# Designing an antibody Fv against a heavy-metal-associated domain

An arginine projects from a helix of the target, a heavy-metal-associated domain-containing protein from Thermus, with acidic neighbours on one side and a hydrophobic patch on the other. The starting antibody Fv meets this surface with both VH and VL.

Target sequence: MNRVLIGIRGEPTPEGMERILKALRDLEGTSQVQATGPAQVLVEYDPQVLTVMDLLRTIREQGFLAGML

Starting Fv: VH: QVQLQQSGPGLVKPSQTLSLTCGISGDSISSRRNEWNWLRQSPSRGLEWLGRTYIYGGVINDYAVSMKSRITINPDTSRNQFSLQLNSVTPEDTAVYYCARQRRGYRGREYTGFDVWGRGTLVTVSS VL: QSVLTQPPSASGTPGQRVTISCSGSSSNTGYNPVNWYQQVPGKPPKLLIYYNNKRPSGVSDRFSGSKSGTSASLAISGLQSEDEADYYCEAGDVSNMAQVFGGGTKLTVL

This is the structural model for those sequences.
Amino acid sequence: MNRVLIGIRGEPTPEGMERILKALRDLEGTSQVQATGPAQVLVEYDPQVLTVMDLLRTIREQGFLAGML
Amino acid sequence: QVQLQQSGPGLVKPSQTLSLTCGISGDSISSRRNEWNWLRQSPSRGLEWLGRTYIYGGVINDYAVSMKSRITINPDTSRNQFSLQLNSVTPEDTAVYYCARQRRGYRGREYTGFDVWGRGTLVTVSS
Amino acid sequence: QSVLTQPPSASGTPGQRVTISCSGSSSNTGYNPVNWYQQVPGKPPKLLIYYNNKRPSGVSDRFSGSKSGTSASLAISGLQSEDEADYYCEAGDVSNMAQVFGGGTKLTVL
């Protein structure tokens, strides 16, 4: 398992953050997905299946920009 | 078996628009696992990624920073194909252009690199 | 100038083991897996190794890959004359959601 910290550009609403968390948790290959701040998410993922680019793309599909912290 | 069929003119005059099309057989442009890419290759610049398109609800595009003022990539779901338009070309845009599929990690299926490529189209930009 | 750095050439004799390096930065090979492509003259690149060390179906186990930090390596064991080709490394780059390539390495089999 790999662990990465992702920053969300612009502070999402609580509803926006929940959409992000749900989308990341629905990926097969994530094991822990936690909001660690109002615009910050910690993701544990299986590097055999997912890439960091896959995680960022998933957040973009929810309407948010994100980058590595 | 997935195949990519490229079409478009091989000669373009400076300042005009380069236009190419990539047809997809054996796969769907709408697959959420697939990303559809344009690349090019020249002796002086090597292999360059130009941009991608994929469909997730709507159309999502990414373009190389160096190209994004001149490039457009459009999917066409009814024809199962995607296009490249590069505006205001110069002789430095002379290259072999490729379309390629890249597969993202999705629903337990692993990421791959560019696993299917078109045969390439030499485009010469010259007067 | 390619984003990823590869040696421009490599050589070996039949039966030898040859390695080709690929050096990147934190935003590309640091965060993302490295893929390798083989290209023979007149043909498109062919996926040789993906996700650092995985082989697609039909690729000989003489080809192997590894990554440590921001640097990656392709190894070819039991070198054969048909291995003479250009080899490219590639990775995603998280700073701009792009894919970036090495400059390529021309492998000559002596």

All structures and effects described here come from a structure prediction model, and real binding may differ. Residues are numbered sequentially along each chain, not by an antibody scheme. Each design adds replacements to the template, the best design so far.

## The charged helix and the neighbouring loop

What does VH I60→R/VH E110→D/VL G92→V do? All three original residues make only glancing contact: I60 with target R60 and E61, E110 with target Q48 and V49, and G92 with target M53.

Prediction: Binding is much weaker, and no reliable pose emerges. The new arginine may repel target R60, but its effect cannot be separated from the others.

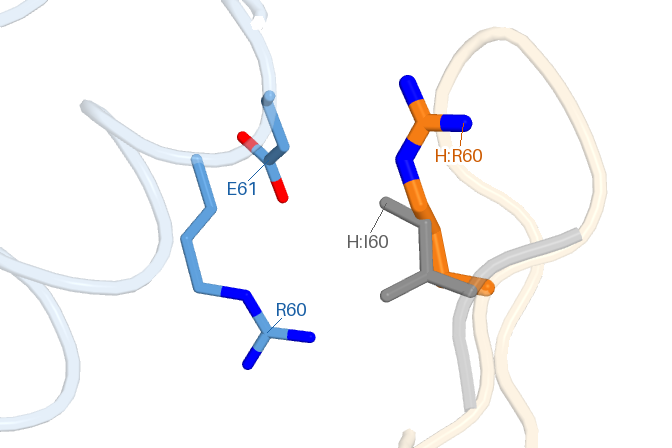
VH I60→R overlaid on the template pose, with the old side chain gray, the new one orange, and target R60 and E61 blue. These views use one predicted model apiece and draw its polar contacts as dashes; the description keeps to bonds found in a majority of the models.

How does VH R104→F/VH Y111→N/VL D93→V fare? In CDR-H3, R104 lies against target R57, hydrogen-bonds to T58 and forms a salt bridge with E61. VH Y111 rests on target T51 and shares a backbone hydrogen bond with V49, while VL D93 grazes target M53.

Prediction: The design binds far more weakly and cannot be placed with confidence. Phenylalanine cannot form the salt bridge, which is one plausible cost.

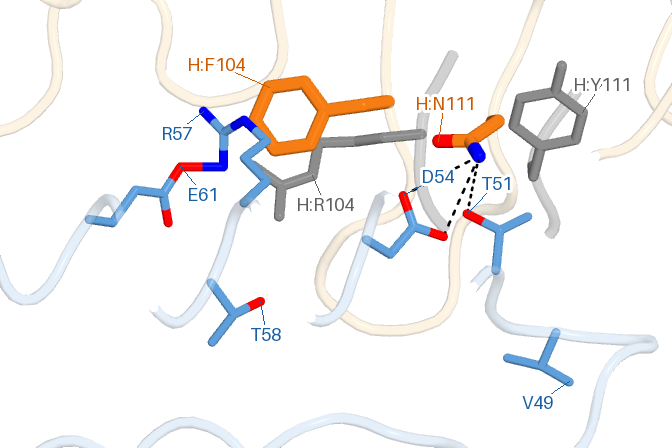
VH R104→F/Y111→N with target V49, T51, D54, R57, T58 and E61.

What follows from VH Y54→F/VL Y31→R/VL Y51→N? VH Y54 brushes target R57 and E61, and VL Y31 leans on target M68. VL Y51, in CDR-L2, contacts target P47 and T51 and hydrogen-bonds to the backbone of P47 and L50.

Prediction: Much weaker binding results, with an uncertain pose. Lost aromatic packing in VL may contribute.

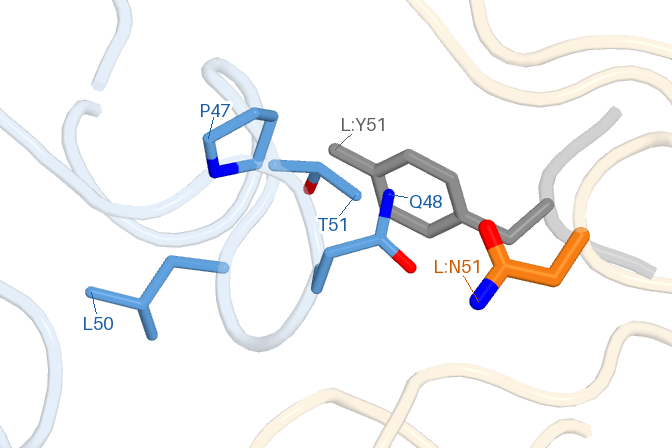
VL Y51→N with target P47, Q48, L50 and T51.

What about VH R104→K alone, which keeps a positive charge at the position contacting target R57, T58 and E61?

Prediction: Binding is weaker, and there is no dependable pose. Charge alone seems insufficient in this template, where arginine's longer, forked side chain may be needed to reach both T58 and E61.

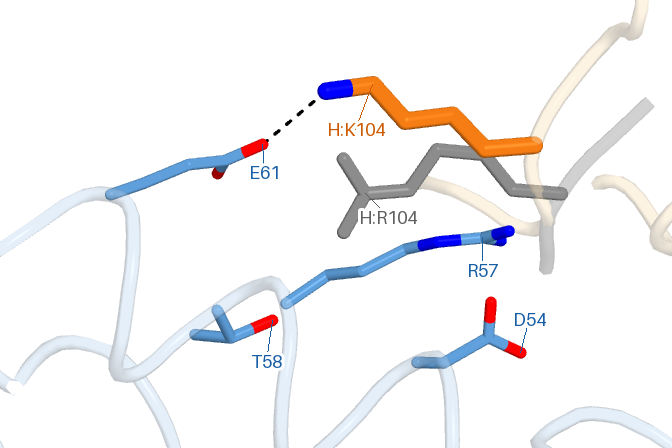
VH R104→K with target D54, R57, T58 and E61.

What happens with VL Y51→V, which removes the ring lying on target P47 and T51 and the hydroxyl bonded to that loop's backbone?

Prediction: Binding is stronger, and this design becomes the template. Valine only skims target P47 and Q48, so the contacts do not explain the gain. Perhaps a smaller side chain lets the Fv settle better elsewhere.

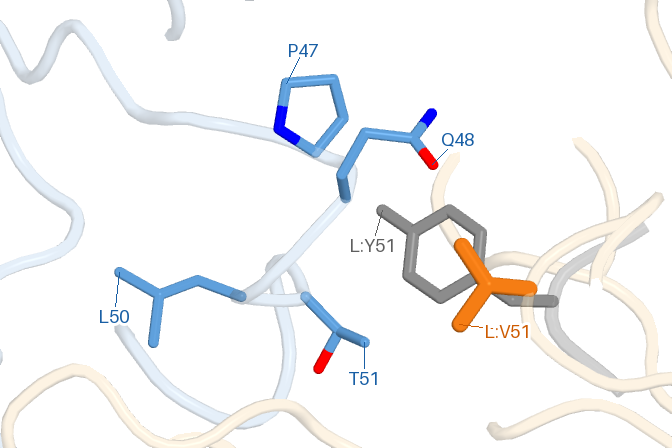
VL Y51→V with target P47, Q48, L50 and T51.

How does this template respond to VH R104→Y? The arginine still pairs with target E61, but also presses against the like-charged R57.

Prediction: It binds much more weakly, with no trustworthy pose. Here the salt bridge apparently outweighs any repulsion from R57.

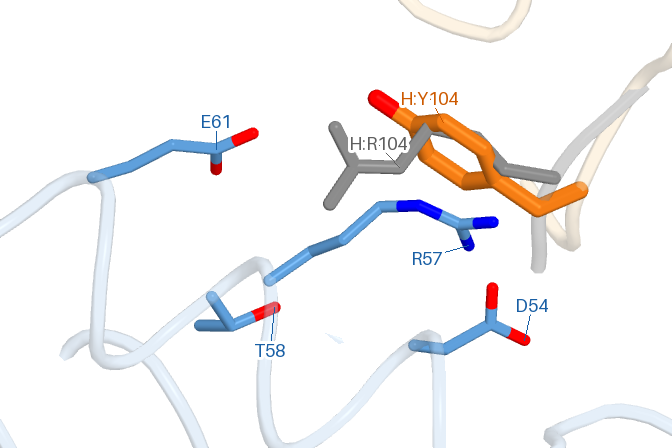
VH R104→Y overlaid on the template pose, with target D54, R57, T58 and E61.

## The hydrophobic patch and its borders

What does VH G105→Y/VL N32→D/VL M97→F change? The backbone of VH G105 hydrogen-bonds to target D54, and VL N32 lightly touches target T51, V52 and M53. VL M97, in CDR-L3, lies across target M53, L56 and R57.

Prediction: Binding becomes much stronger, and all three replacements enter the template. VL F97 keeps the methionine's partners and adds target R60 and L65, suggesting that a broad ring fills this patch better. VH Y105 now rests on target V49, while VL D32 stays peripheral. Elsewhere, VH I60 settles against target R60 and E61, and the VH R32 backbone bonds to target R57, although VH Y54 loses its hydrogen bonds to the helix.

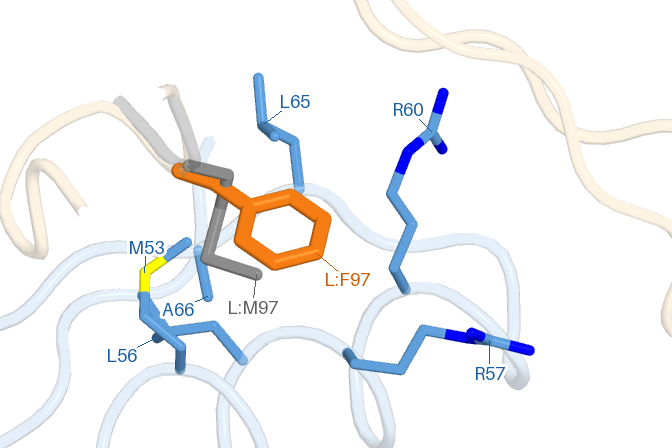
VL M97→F, with the old binder overlaid on the new pose, beside target M53, L56, R57, R60 and L65.

What is the effect of VH Y105→N/VL Y31→L/VL F97→M? These rings contact, respectively, target V49, target V4 and M68, and the patch around target L56.

Prediction: Binding is far weaker. VH N105 bonds to the target V49 backbone and touches L50, but VL L31 loses target V4, and VL M97 retains only target M53 and L56. Reduced nonpolar coverage is a likely cause.

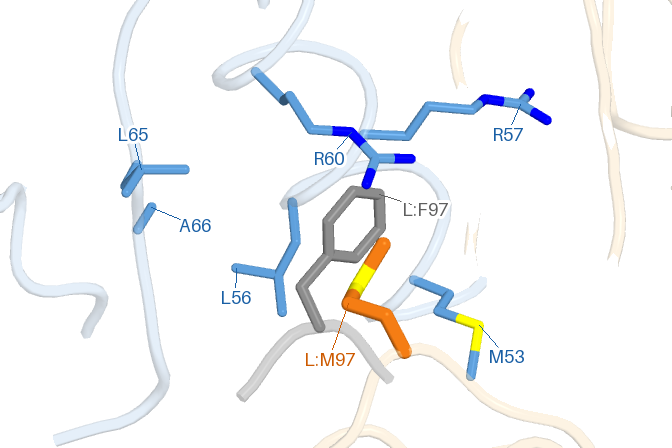
VL F97→M with target M53, L56, R57, R60 and L65.

And VL F97→M by itself, replacing the ring that spans target M53, L56, R57, R60 and L65?

Prediction: This alone makes binding much weaker. Methionine loses target M53 and L65, and the bond from VH R32 to target R57 disappears. The comparison isolates the value of phenylalanine, whose rigid ring probably both covers the patch and steadies neighbouring contacts.

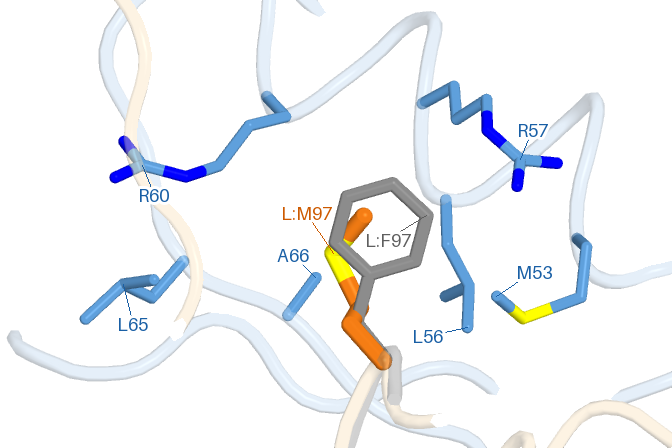
VL F97→M alone, with target M53, L56, R57, R60 and L65.

What does VH I60→P do in CDR-H2, where isoleucine sits against target R60 and E61?

Prediction: Much weaker binding follows. The pose shifts, proline makes no lasting contact, and the backbone bond from VH N61 to target R60 is lost. Proline may both remove useful packing and distort the local backbone.

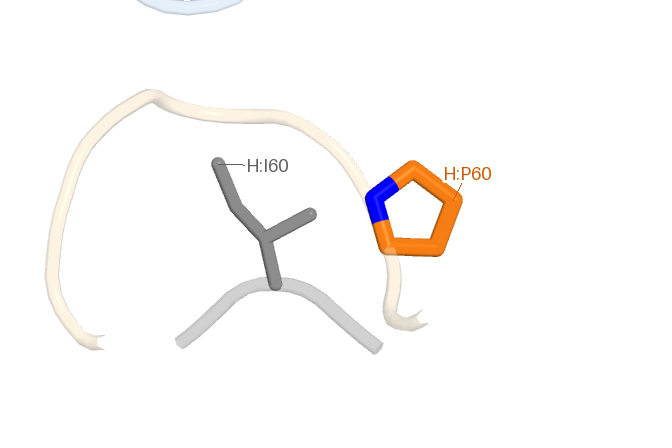
VH I60→P, with the old binder overlaid on the new pose.

How does VH Y111→F/VL Y31→Q/VL N96→F compare? VH Y111 contacts target T51, VL Y31 covers target V4 and M68, and VL N96 just reaches target R9.

Prediction: The design binds far more weakly. VH F111 has no stable contact, VL Q31 keeps only target M68, and VL F96 remains marginal. Like leucine earlier, glutamine misses target V4, hinting that the ring matters, though neither replacement is tested alone.

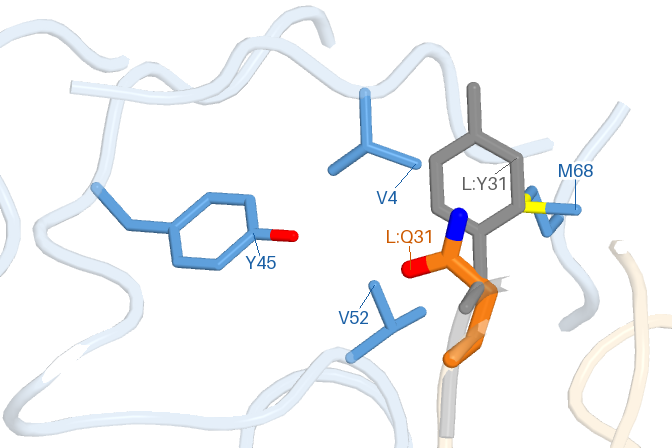
VL Y31→Q with target V4, Y45, V52 and M68.

## The helix face and the VL rim

Does VL T29→I matter, at a CDR-L1 position without steady target contact?

Prediction: Binding is about the same, and the template stays. Isoleucine does not engage the target either, which probably explains the result.

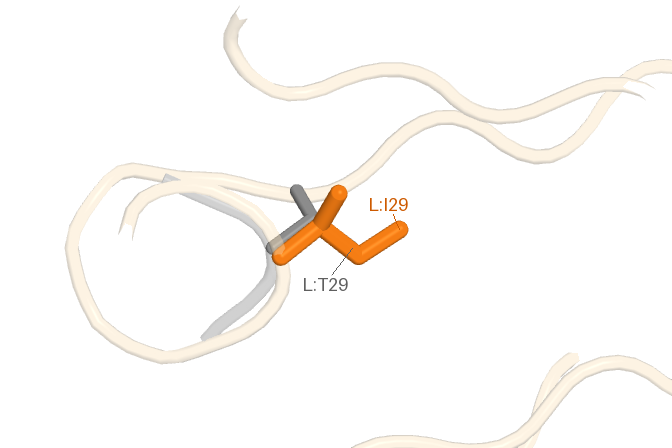
Close-up of VL T29→I.

What comes of VH R104→Y/VH G108→P/VL Q99→W? In this template, VH R104 rests on target M53 and no longer pairs with E61. VH G108 grazes target E28, and VL Q99 grazes target M53.

Prediction: Binding is stronger, and all three are carried forward. VH Y104 hydrogen-bonds to target D54 and lies against D54 and R57. VL W99 covers target M53, VH P108 makes no steady contact, and VH Y106 gains hydrogen bonds to target R57 and E61.

VH R104→Y alone greatly weakens predicted binding in the earlier template. It may be acceptable now because there is no salt bridge left for it to break, or because the accompanying replacements compensate.

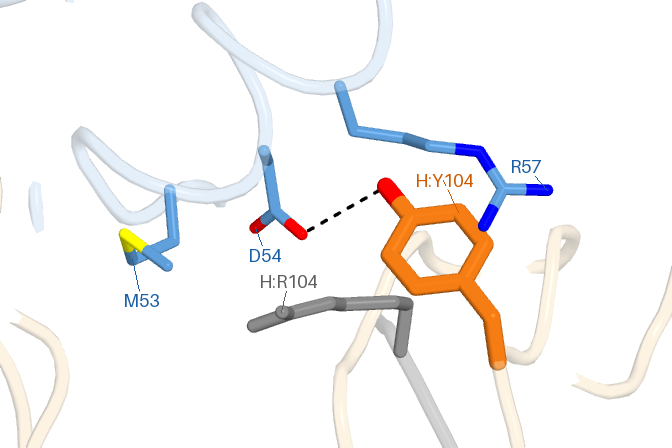
VH R104→Y with target M53, D54 and R57.

What about VL S26→Y, where the CDR-L1 serine brushes target M68?

Prediction: Binding is essentially unchanged, so the template is kept. Tyrosine also only brushes M68, suggesting that the position is too peripheral for extra bulk to help.

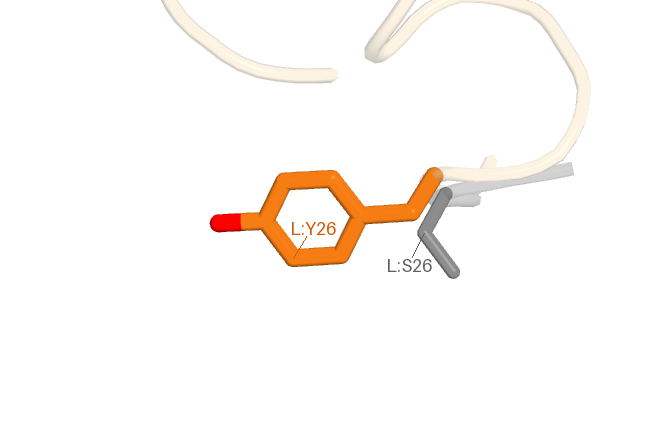
Close-up of VL S26→Y.

What does VL D93→L do, removing a CDR-L3 charge at the edge of target M53?

Prediction: Binding holds about level, and the replacement is not adopted. Leucine makes the same faint contact, so its nonpolar surface probably goes unused.

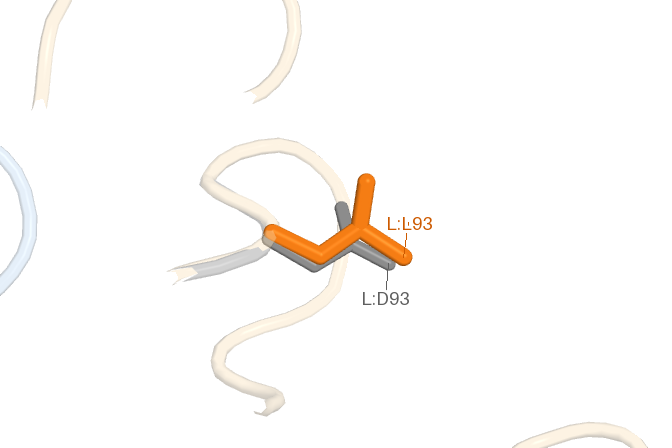
Close-up of VL D93→L.

How does VH I60→T fare, putting a smaller, polar side chain where isoleucine meets target R60?

Prediction: Binding is much weaker, with no reliable pose. Threonine keeps the branching but offers less hydrocarbon. Together with the proline design and the one containing arginine here, this suggests a need for nonpolar packing against R60.

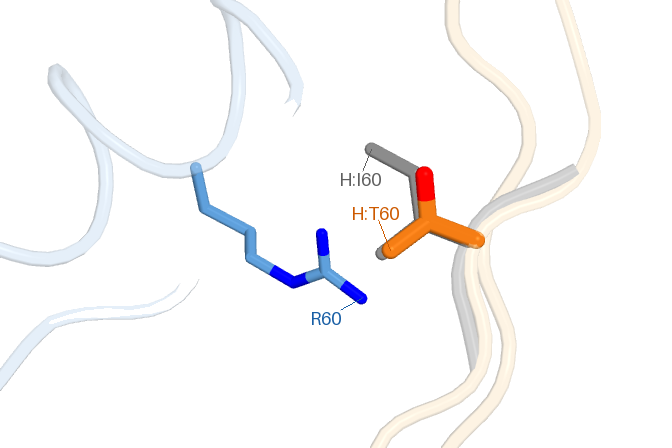
VH I60→T overlaid on the template pose, with target R60.

## The whole interface

The best design carries VH R104→Y/G105→Y/G108→P and VL N32→D/Y51→V/M97→F/Q99→W. Its modelled interface is confident, and its predicted binding is much stronger than that of the starting Fv.

Final Fv: VH: QVQLQQSGPGLVKPSQTLSLTCGISGDSISSRRNEWNWLRQSPSRGLEWLGRTYIYGGVINDYAVSMKSRITINPDTSRNQFSLQLNSVTPEDTAVYYCARQRYYYRPREYTGFDVWGRGTLVTVSS VL: QSVLTQPPSASGTPGQRVTISCSGSSSNTGYDPVNWYQQVPGKPPKLLIYVNNKRPSGVSDRFSGSKSGTSASLAISGLQSEDEADYYCEAGDVSNFAWVFGGGTKLTVL

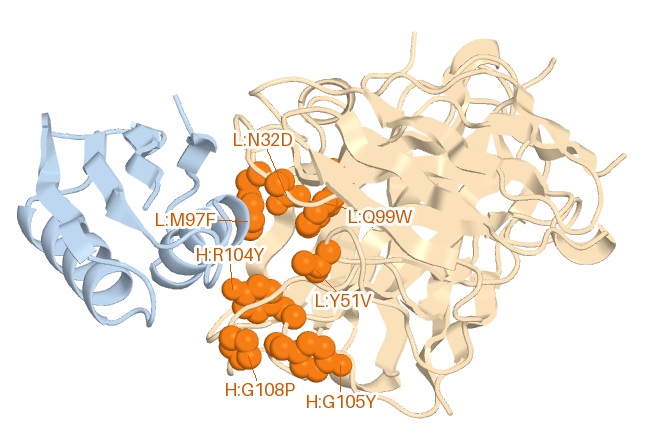
The final complex, with the target pale blue, the binder pale orange and the side chains that differ from the start as orange spheres.

The predictions favor hydrophobic coverage beside a network of polar contacts. Single replacements give the clearest support for phenylalanine at VL 97 over target M53, L56 and L65, isoleucine at VH 60 against target R60, and valine rather than tyrosine at VL 51. VL Y31, V94 and W99 extend the coverage across target V4, V52, M53 and M68, though their individual contributions are untested.

On the charged helix, the favored model pairs acidic VH E35 and D62 with target R57 and R60, and basic VH R109 with target E61. VH Y104 and Y106 add packing and hydrogen bonds.

The predictions argue against giving up the VL 97 ring, placing proline or threonine at VH 60, or replacing VH R104 while it holds the salt bridge to target E61. Extra hydrophobic bulk at VL 26, 29 or 93 is expected to offer little.